Recognition of a PIN domain surface by a nanobody

A binder that covers a protein surface where oily and charged groups lie side by side has to bury the former without stranding the latter away from water. This was the problem posed by a predicted nucleic acid-binding protein from Bacteroidota that contains a PIN domain. Every structure described here, and every judgment about binding, came from computational prediction and not from experiment.

Target sequence: MNDNVFLDTNILVYSYSFTEKDKQKIARKLIAESNSYISTQVIQELLNTLTKKFGINWDNAKNAARESLQNNSLFVNNEKTIIKACEIAQKYRYSFYDSLIISAAISCNCVMLCSEDLQHGQIIEGKLKIINPFF

Starting nanobody: QVQLVESGGGLVQAGGSLRLSCAASGSIFSDAYMGWYRQAPGKQRELVAAINDVGRTKYADSVKGRFTISRDNAKNTVYLQMNSLKPGDTAVYYCNLFRRSPRSIQDYWGQGTQVTVSS

Co-folded model of the target and the binder:
Amino acid sequence: MNDNVFLDTNILVYSYSFTEKDKQKIARKLIAESNSYISTQVIQELLNTLTKKFGINWDNAKNAARESLQNNSLFVNNEKTIIKACEIAQKYRYSFYDSLIISAAISCNCVMLCSEDLQHGQIIEGKLKIINPFF
Amino acid sequence: QVQLVESGGGLVQAGGSLRLSCAASGSIFSDAYMGWYRQAPGKQRELVAAINDVGRTKYADSVKGRFTISRDNAKNTVYLQMNSLKPGDTAVYYCNLFRRSPRSIQDYWGQGTQVTVSS
């Protein structure tokens, strides 16, 4: 009976890391034990990172995306999410793409957004707390 | 159920010091990440300092070098030593206990203690 938790792309990337074994363990445990959400943006960024940064072929990248979709609930970004992201970017001074991650987390009624790169401890709109799970 | 009780707030002149304490009831303190947040009127609540379960710390840029967070697991207490206080530090300060367990997120808040820094 867990509250909804949103995962930023870097959490998924760590769950497939061959070299960051401690972070991989933490990321995999978070996915397994949480009512976890990702967005269409997170899947797109995962695929880009796996293929461009780590050189993983499309068969393996596709399998990672499929597994991520099986293990997490998907939120499909829409026009409301995009406009809300602009408001978040203006108010909190995040980049647009980081604000779109935050916007999706709010749209999923998440209480926590897990990310290594966003500001740990920040509270968005009085209801979403950004947490670095590796802290 | 965890209760957090802050103490140590008050009125102080600029340049002065205060030490905040937050005593936690319950048995989950040693595994918890502890934090101090503050909220000024009309502003959003912001993280001031955090300390994880092994003693690593983080600070807001506005307080680095002036504030020190610490914890005493034997007393279930977290502290915020605030030095070189500025009028901009005036706020209600809240203690936060955050703990992940396999099945839950435990996020507890104190009632807050007022800190007022006069110029």
């Amino acid at each position: 009976m867990n509250d909804n938790v949103f995962l930023d792309t870097n959490i998924l990337v760590y769950s497939y890391s061959f070299t960051e074994k401690d972070k991989q363990k933490i990321a995999r445990k978070l996915i397994a034990e949480s009512n976890s959400y990702i967005s269409t943006q997170v899947i797109q960024e995962l695929l880009n990172t796996l293929t461009k940064k780590f050189g993983i072929n499309w068969d393996n990248a596709k399998n990672a995306a499929r597994e991520s979709l099986q293990n997490n609930s998907l939120f499909v970004n829409n026009e409301k999410t995009i406009i809300k992201a602009c408001e978040i970017a203006q108010k909190y001074r995040y980049s647009f793409y980081d604000s779109l991650i935050i916007s999706a987390a709010i749209s999923c009624n998440c209480v926590m957004l897990c990310s290594e790169d966003l500001q740990h401890g920040q509270i968005i709109e009085g209801k979403l707390k950004i947490i670095n799970p590796f802290f | 159920q965890v209760q957090l009780v802050e103490s140590g707030g008050g009125l102080v002149q600029a340049g002065g010091s205060l030490r905040l304490s937050c005593a936690a009831s319950g048995s989950i303190f040693s595994d918890a990440y502890m934090g101090w947040y503050r909220q000024a009127p009309g502003k959003q609540r912001e993280l001031v300092a955090a300390i994880n379960d092994v003693g690593r710390t983080k600070y807001a840029d506005s307080v680095k070098g002036r504030f020190t967070i610490s914890r005493d697991n034997a007393k279930n207490t977290v502290y915020l030593q605030m030095n070189s206080l500025k009028p901009g530090d005036t706020a209600v300060y809240y203690c936060n206990l955050f703990r992940r367990s396999p099945r839950s997120i435990q996020d507890y808040w104190g009632q807050g203690t007022q800190v007022t820094v006069s110029s």

Residues are numbered sequentially along each chain, without an antibody numbering scheme. In the starting model, the nanobody's CDR1 and CDR2 loops gathered around F135, the end of the target chain. Its framework lay against target Y92, H120, G121 and I123, while CDR3 reached target M112, K129 and I131. A script chose the nanobody edits, and each mutant was compared with its parent, the best design up to that point.

The A50F edit in CDR2 reduced predicted binding. The parent's alanine had packed against target F135, whereas the mutant could not be placed on the target with confidence. A phenyl ring may have been too large for a space that suited a methyl group, and alanine was kept.

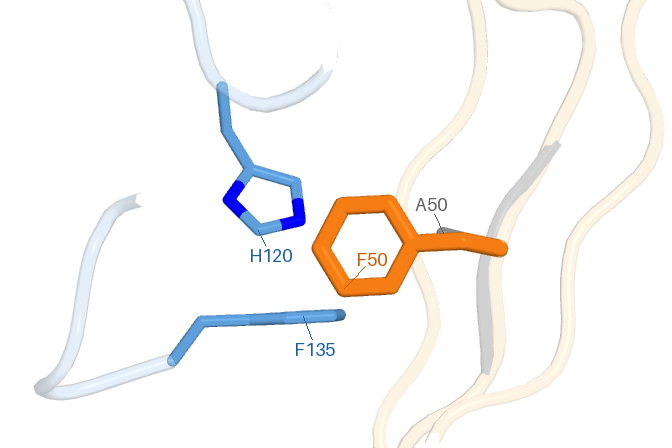
A50F laid onto the parent's pose near target H120 and F135, with the old side chain in gray, the new one in orange and target residues in blue. Here and below, any dashes link polar atoms that lie close in one sampled model; the discussion ignores those that don't recur across predictions.

With D107Y in CDR3, predicted affinity fell. The aspartate had formed a salt bridge with target K129, which a neutral tyrosine cannot reproduce. Loss of that charge pair was a plausible cause, although no reliable model of the mutant complex emerged.

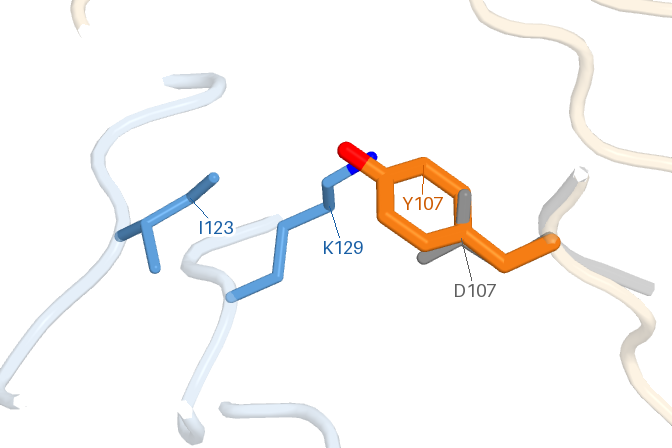
D107Y superimposed on the parent's pose, with target I123 and K129.

The CDR2 edits T57N and K58F together decreased predicted affinity. In the parent, T57 had only grazed target F135, while K58 had packed against it. The mutant's binding mode was uncertain, and the loss could not be assigned to either edit.

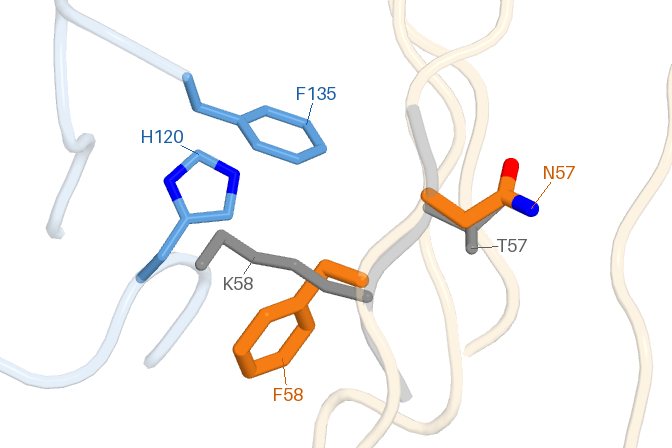
T57N and K58F beside target H120 and F135.

Combining N96Q and R103I in CDR3 reduced predicted binding. N96 had hydrogen bonded to target K129, and R103 had made marginal contact with target N2. Lengthening the amide could have spoiled its bond, but with paired edits and no dependable pose this remained conjecture.

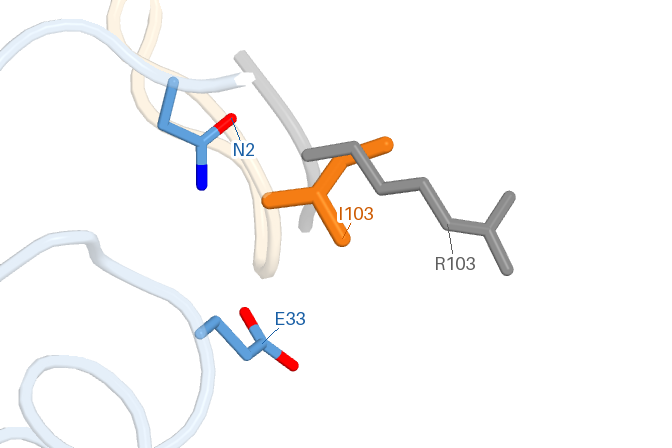
R103I overlaid on the parent's pose, near target N2 and E33.

For the mutant carrying N96S and I105R, predicted affinity fell, and its placement was uncertain. Serine might have been too short to reach target K129 as asparagine had. Arginine, meanwhile, put a charge where I105 had packed against the nonpolar target M112. Either could have been responsible, and the starting design remained the parent.

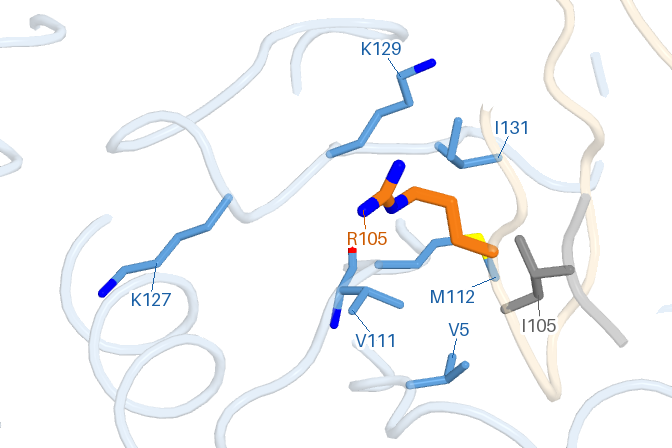
I105R laid onto the parent's pose among target V5, V111, M112, K127, K129 and I131.

R103G improved predicted binding. The arginine had scarcely engaged target N2, whereas the glycine formed a hydrogen bond between its own main chain and that of target E33. Nearby, nanobody P102 came to pack on target E33, and I105 gained a backbone hydrogen bond to target D3. Glycine permits backbone angles that are difficult for other residues, and it probably let CDR3 settle closer to the surface. This mutant became the parent.

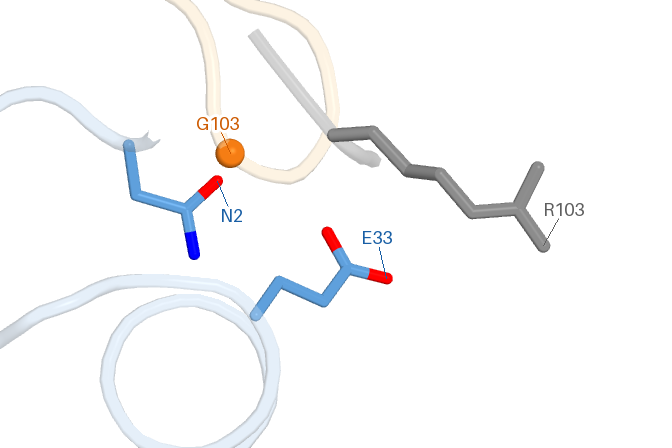
R103G with target N2 and E33.

Predicted affinity rose with R100Y, also in CDR3. Arginine had packed on target L30, and tyrosine kept that contact while adding target M112. An aromatic ring seemed a better cover for these nonpolar residues than a side chain ending in a charge. The edit was carried forward, even though nanobody G103 lost its bond to target E33 and I105 lost its bond and packing with target D3.

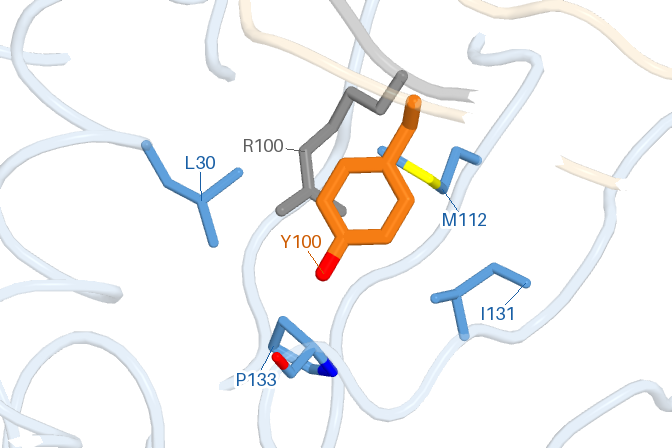
R100Y among target L30, M112, I131 and P133.

The pair K58L and I105V increased predicted affinity. Leucine packed on target H120 and F135, as lysine had in the parent, but brought no charge to their rings. Isoleucine had packed on target M112, and the smaller valine added target V111 and D3, including a backbone hydrogen bond to D3. Nanobody G103 also formed a main-chain bond with target D3. Valine may have allowed the loop a closer fit, but the contributions of the edits were not separable. Both entered the new parent.

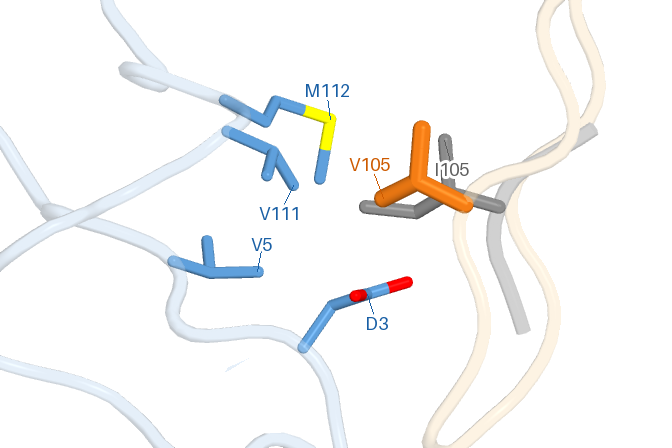
I105V with target D3, V5, V111 and M112.

D107T greatly reduced predicted binding. The salt bridge to target K129 gave way to a glancing contact from threonine. Nanobody Y37 picked up a hydrogen bond to that lysine, and G103 switched its main-chain partner from target D3 to E33, but these changes did not compensate. Since both a large and a small neutral replacement had lost ground, the negative charge appeared to be what mattered.

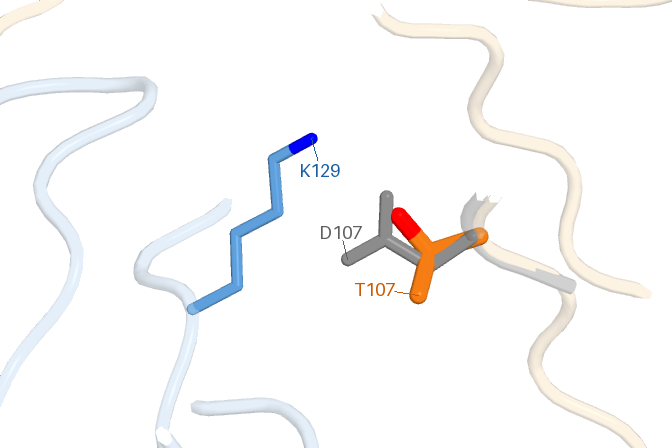
D107T next to target K129.

Y100V left predicted binding essentially unchanged. In this parent, tyrosine had packed on target L30 and M112 and hydrogen bonded to target S34, while valine retained only the M112 contact. Nanobody G103 gained a main-chain bond with target E33, and A50 lost its packing on target F135. A compact hydrophobic group could apparently stand in for the ring, perhaps helped by the loop's adjustment. With no gain from the exchange, tyrosine stayed.

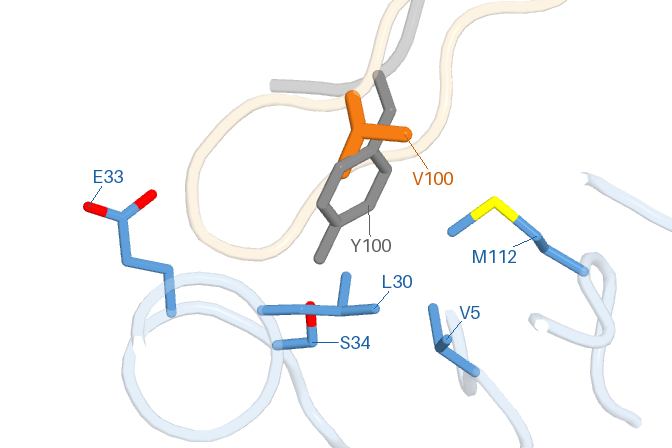
Y100V near target V5, L30, E33, S34 and M112.

Predicted affinity was about the same after T57K. Both threonine and lysine merely brushed target F135, which suggested that this CDR2 side chain lay at the margin of the interface, where a charge could remain in water. The parent was retained.

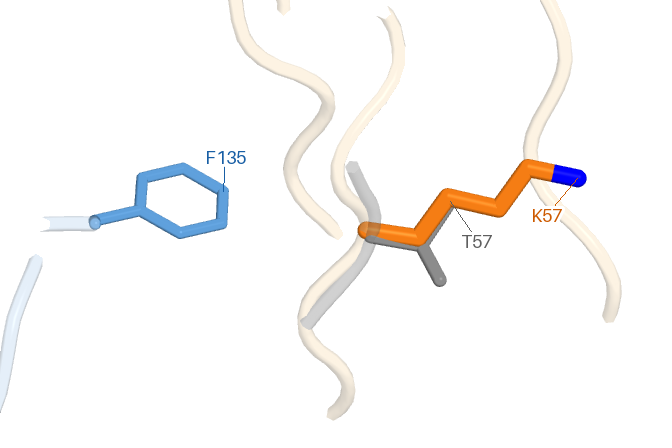
T57K with target F135.

With N96Q on its own, predicted affinity fell sharply. Asparagine had hydrogen bonded to target K129, but glutamine hardly contacted it. The two residues carry the same amide and differ by one methylene group, so the loss pointed to a strict requirement for reach and orientation. That reading was consistent with the earlier paired mutants containing glutamine or serine here.

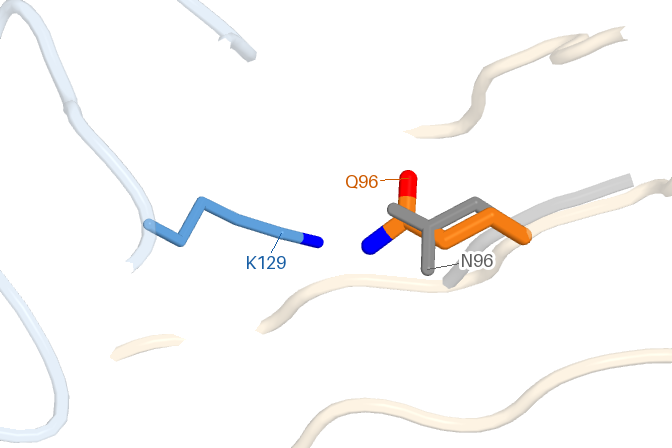
N96Q beside target K129.

L58A decreased predicted affinity. Leucine had packed on both target H120 and F135, whereas alanine kept only F135. The position seemed to need enough length to span the two rings, although the earlier paired mutant containing phenylalanine gave no support for adding still more bulk.

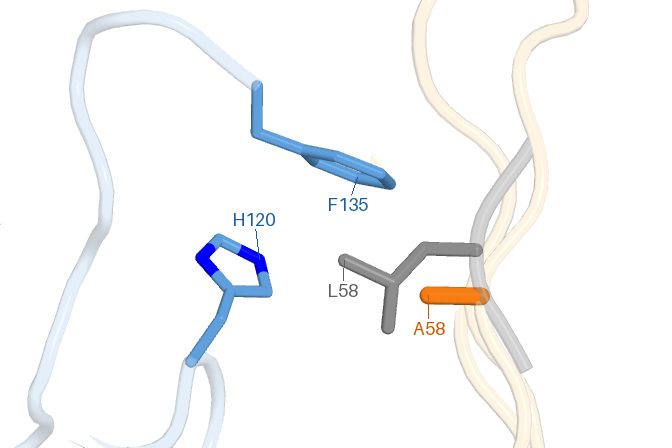
L58A with target H120 and F135.

Predicted binding was strongly reduced by V105N. Valine had packed against target D3, V111 and M112 and made a backbone hydrogen bond to D3, while asparagine kept only faint contact with V111 and M112. Nanobody G103 lost its bond to target D3 and F98 its packing on target K129, against a gain of contact between L47 and target G121. Asparagine is close to valine in size, so polarity was the likelier fault. A hydrophobic anchor here may have held the neighboring backbone in place for bonding.

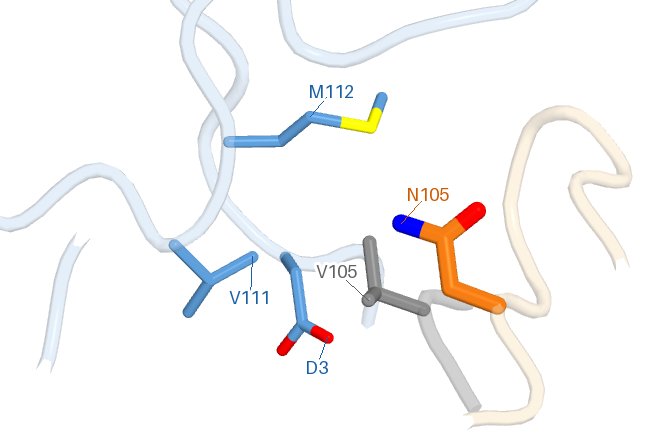
V105N near target D3, V111 and M112.

F98R in CDR3 brought a large decrease in predicted affinity. The phenyl ring had rested against target M112, K129 and I131. Arginine would have put a positive charge on a largely nonpolar patch and next to a lysine, a likely mismatch, though the mutant complex was too uncertain to confirm it.

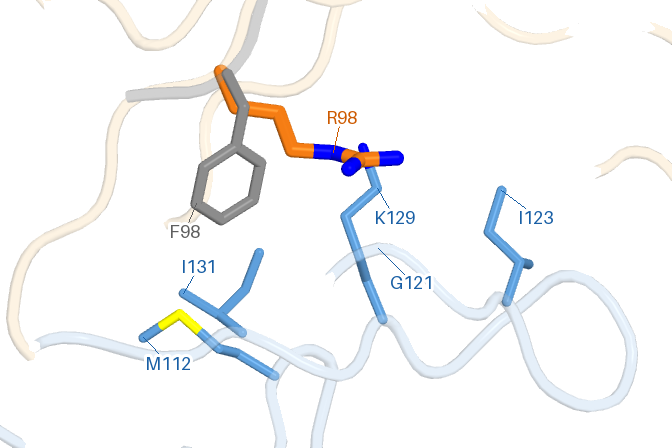
F98R superimposed on the parent's pose among target M112, G121, I123, K129 and I131.

With Y33E in the nanobody's CDR1, predicted affinity rose markedly. Tyrosine had packed on target F135, and glutamate preserved that contact while adding a hydrogen bond to target H120. Its methylene groups could lie against the phenyl ring as its carboxylate accepted a bond from the imidazole, a combination that probably explained the gain. This mutant became the parent.

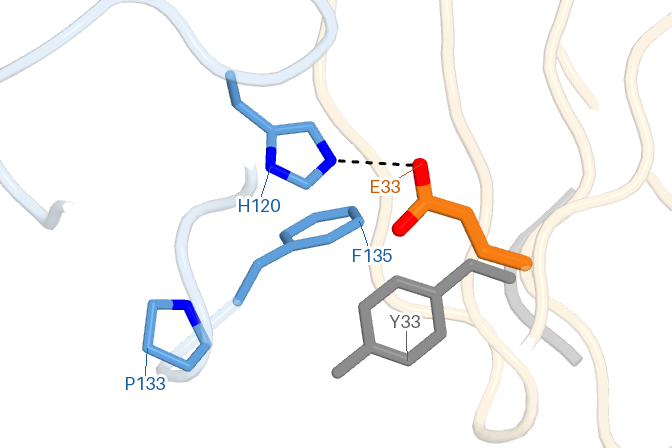
Y33E with target H120, P133 and F135.

Y100A reduced predicted binding. Tyrosine had by now packed on target V5, L30 and M112 and bonded to S34, and alanine touched only M112. Valine had been tolerated with that same remaining partner, so the list of contacts did not explain the difference. A methyl group may simply have buried too little surface, although the two mutants also had different parents.

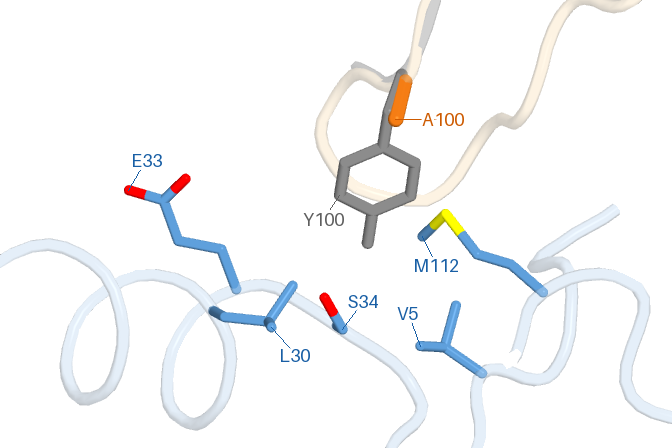
Y100A near target V5, L30, E33, S34 and M112.

Predicted affinity increased with P102R in CDR3. Proline had packed on target E33, whereas arginine only skimmed target N2 and E33, so direct contacts did not account for the improvement. Longer-range attraction to the acidic target residues nearby, or release of proline's constraint on the backbone, might have contributed. The edit was kept.

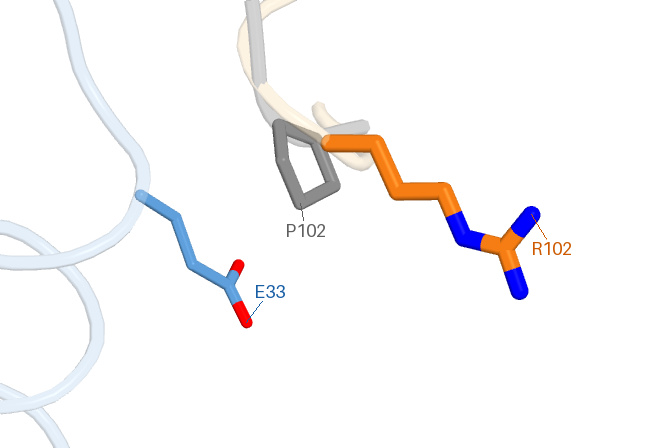
P102R beside target E33.

That mutant was the best design overall, carrying Y33E, K58L, R100Y, P102R, R103G and I105V. Its interface was modelled with confidence, and its predicted binding was greatly improved over the start.

Final nanobody: QVQLVESGGGLVQAGGSLRLSCAASGSIFSDAEMGWYRQAPGKQRELVAAINDVGRTLYADSVKGRFTISRDNAKNTVYLQMNSLKPGDTAVYYCNLFRYSRGSVQDYWGQGTQVTVSS

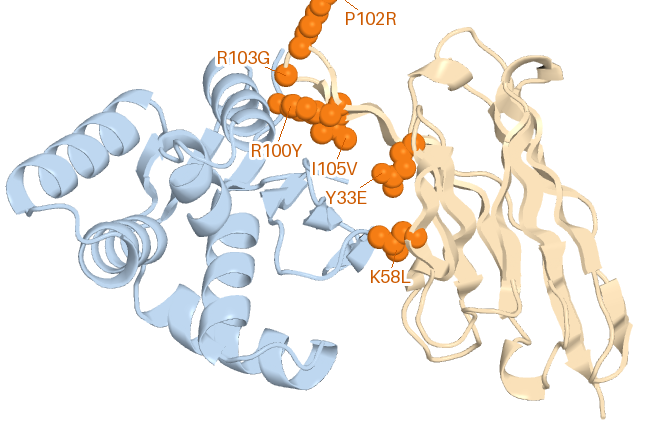
The final complex, with the target in pale blue, the nanobody in pale orange and the side chains that differ from the start as orange spheres.

The predictions favored a nanobody that met target K129 with precise polar partners, an acid at position 107 and an asparagine at 96. Beside these, they favored hydrophobic cover for the patch around target M112, supplied by F98, V105 and a residue larger than alanine at 100, with tyrosine and valine performing alike. Glycine at 103 suited the backbone's approach to target D3 or E33, and arginine was preferred to proline at 102 for unresolved reasons. Around target H120 and F135, the preferred nanobody residues were glutamate at 33, a small side chain at 50 and leucine at 58, while position 57 accepted threonine or lysine. Nanobody Y37, Q44, L47, N52 and W109 also contacted the target but were never varied. The changes that the predictions argued against were removing the charge at 107, altering the reach of 96, placing polar or charged groups at 98 or 105, crowding position 50, and trimming 58 or 100 to alanine.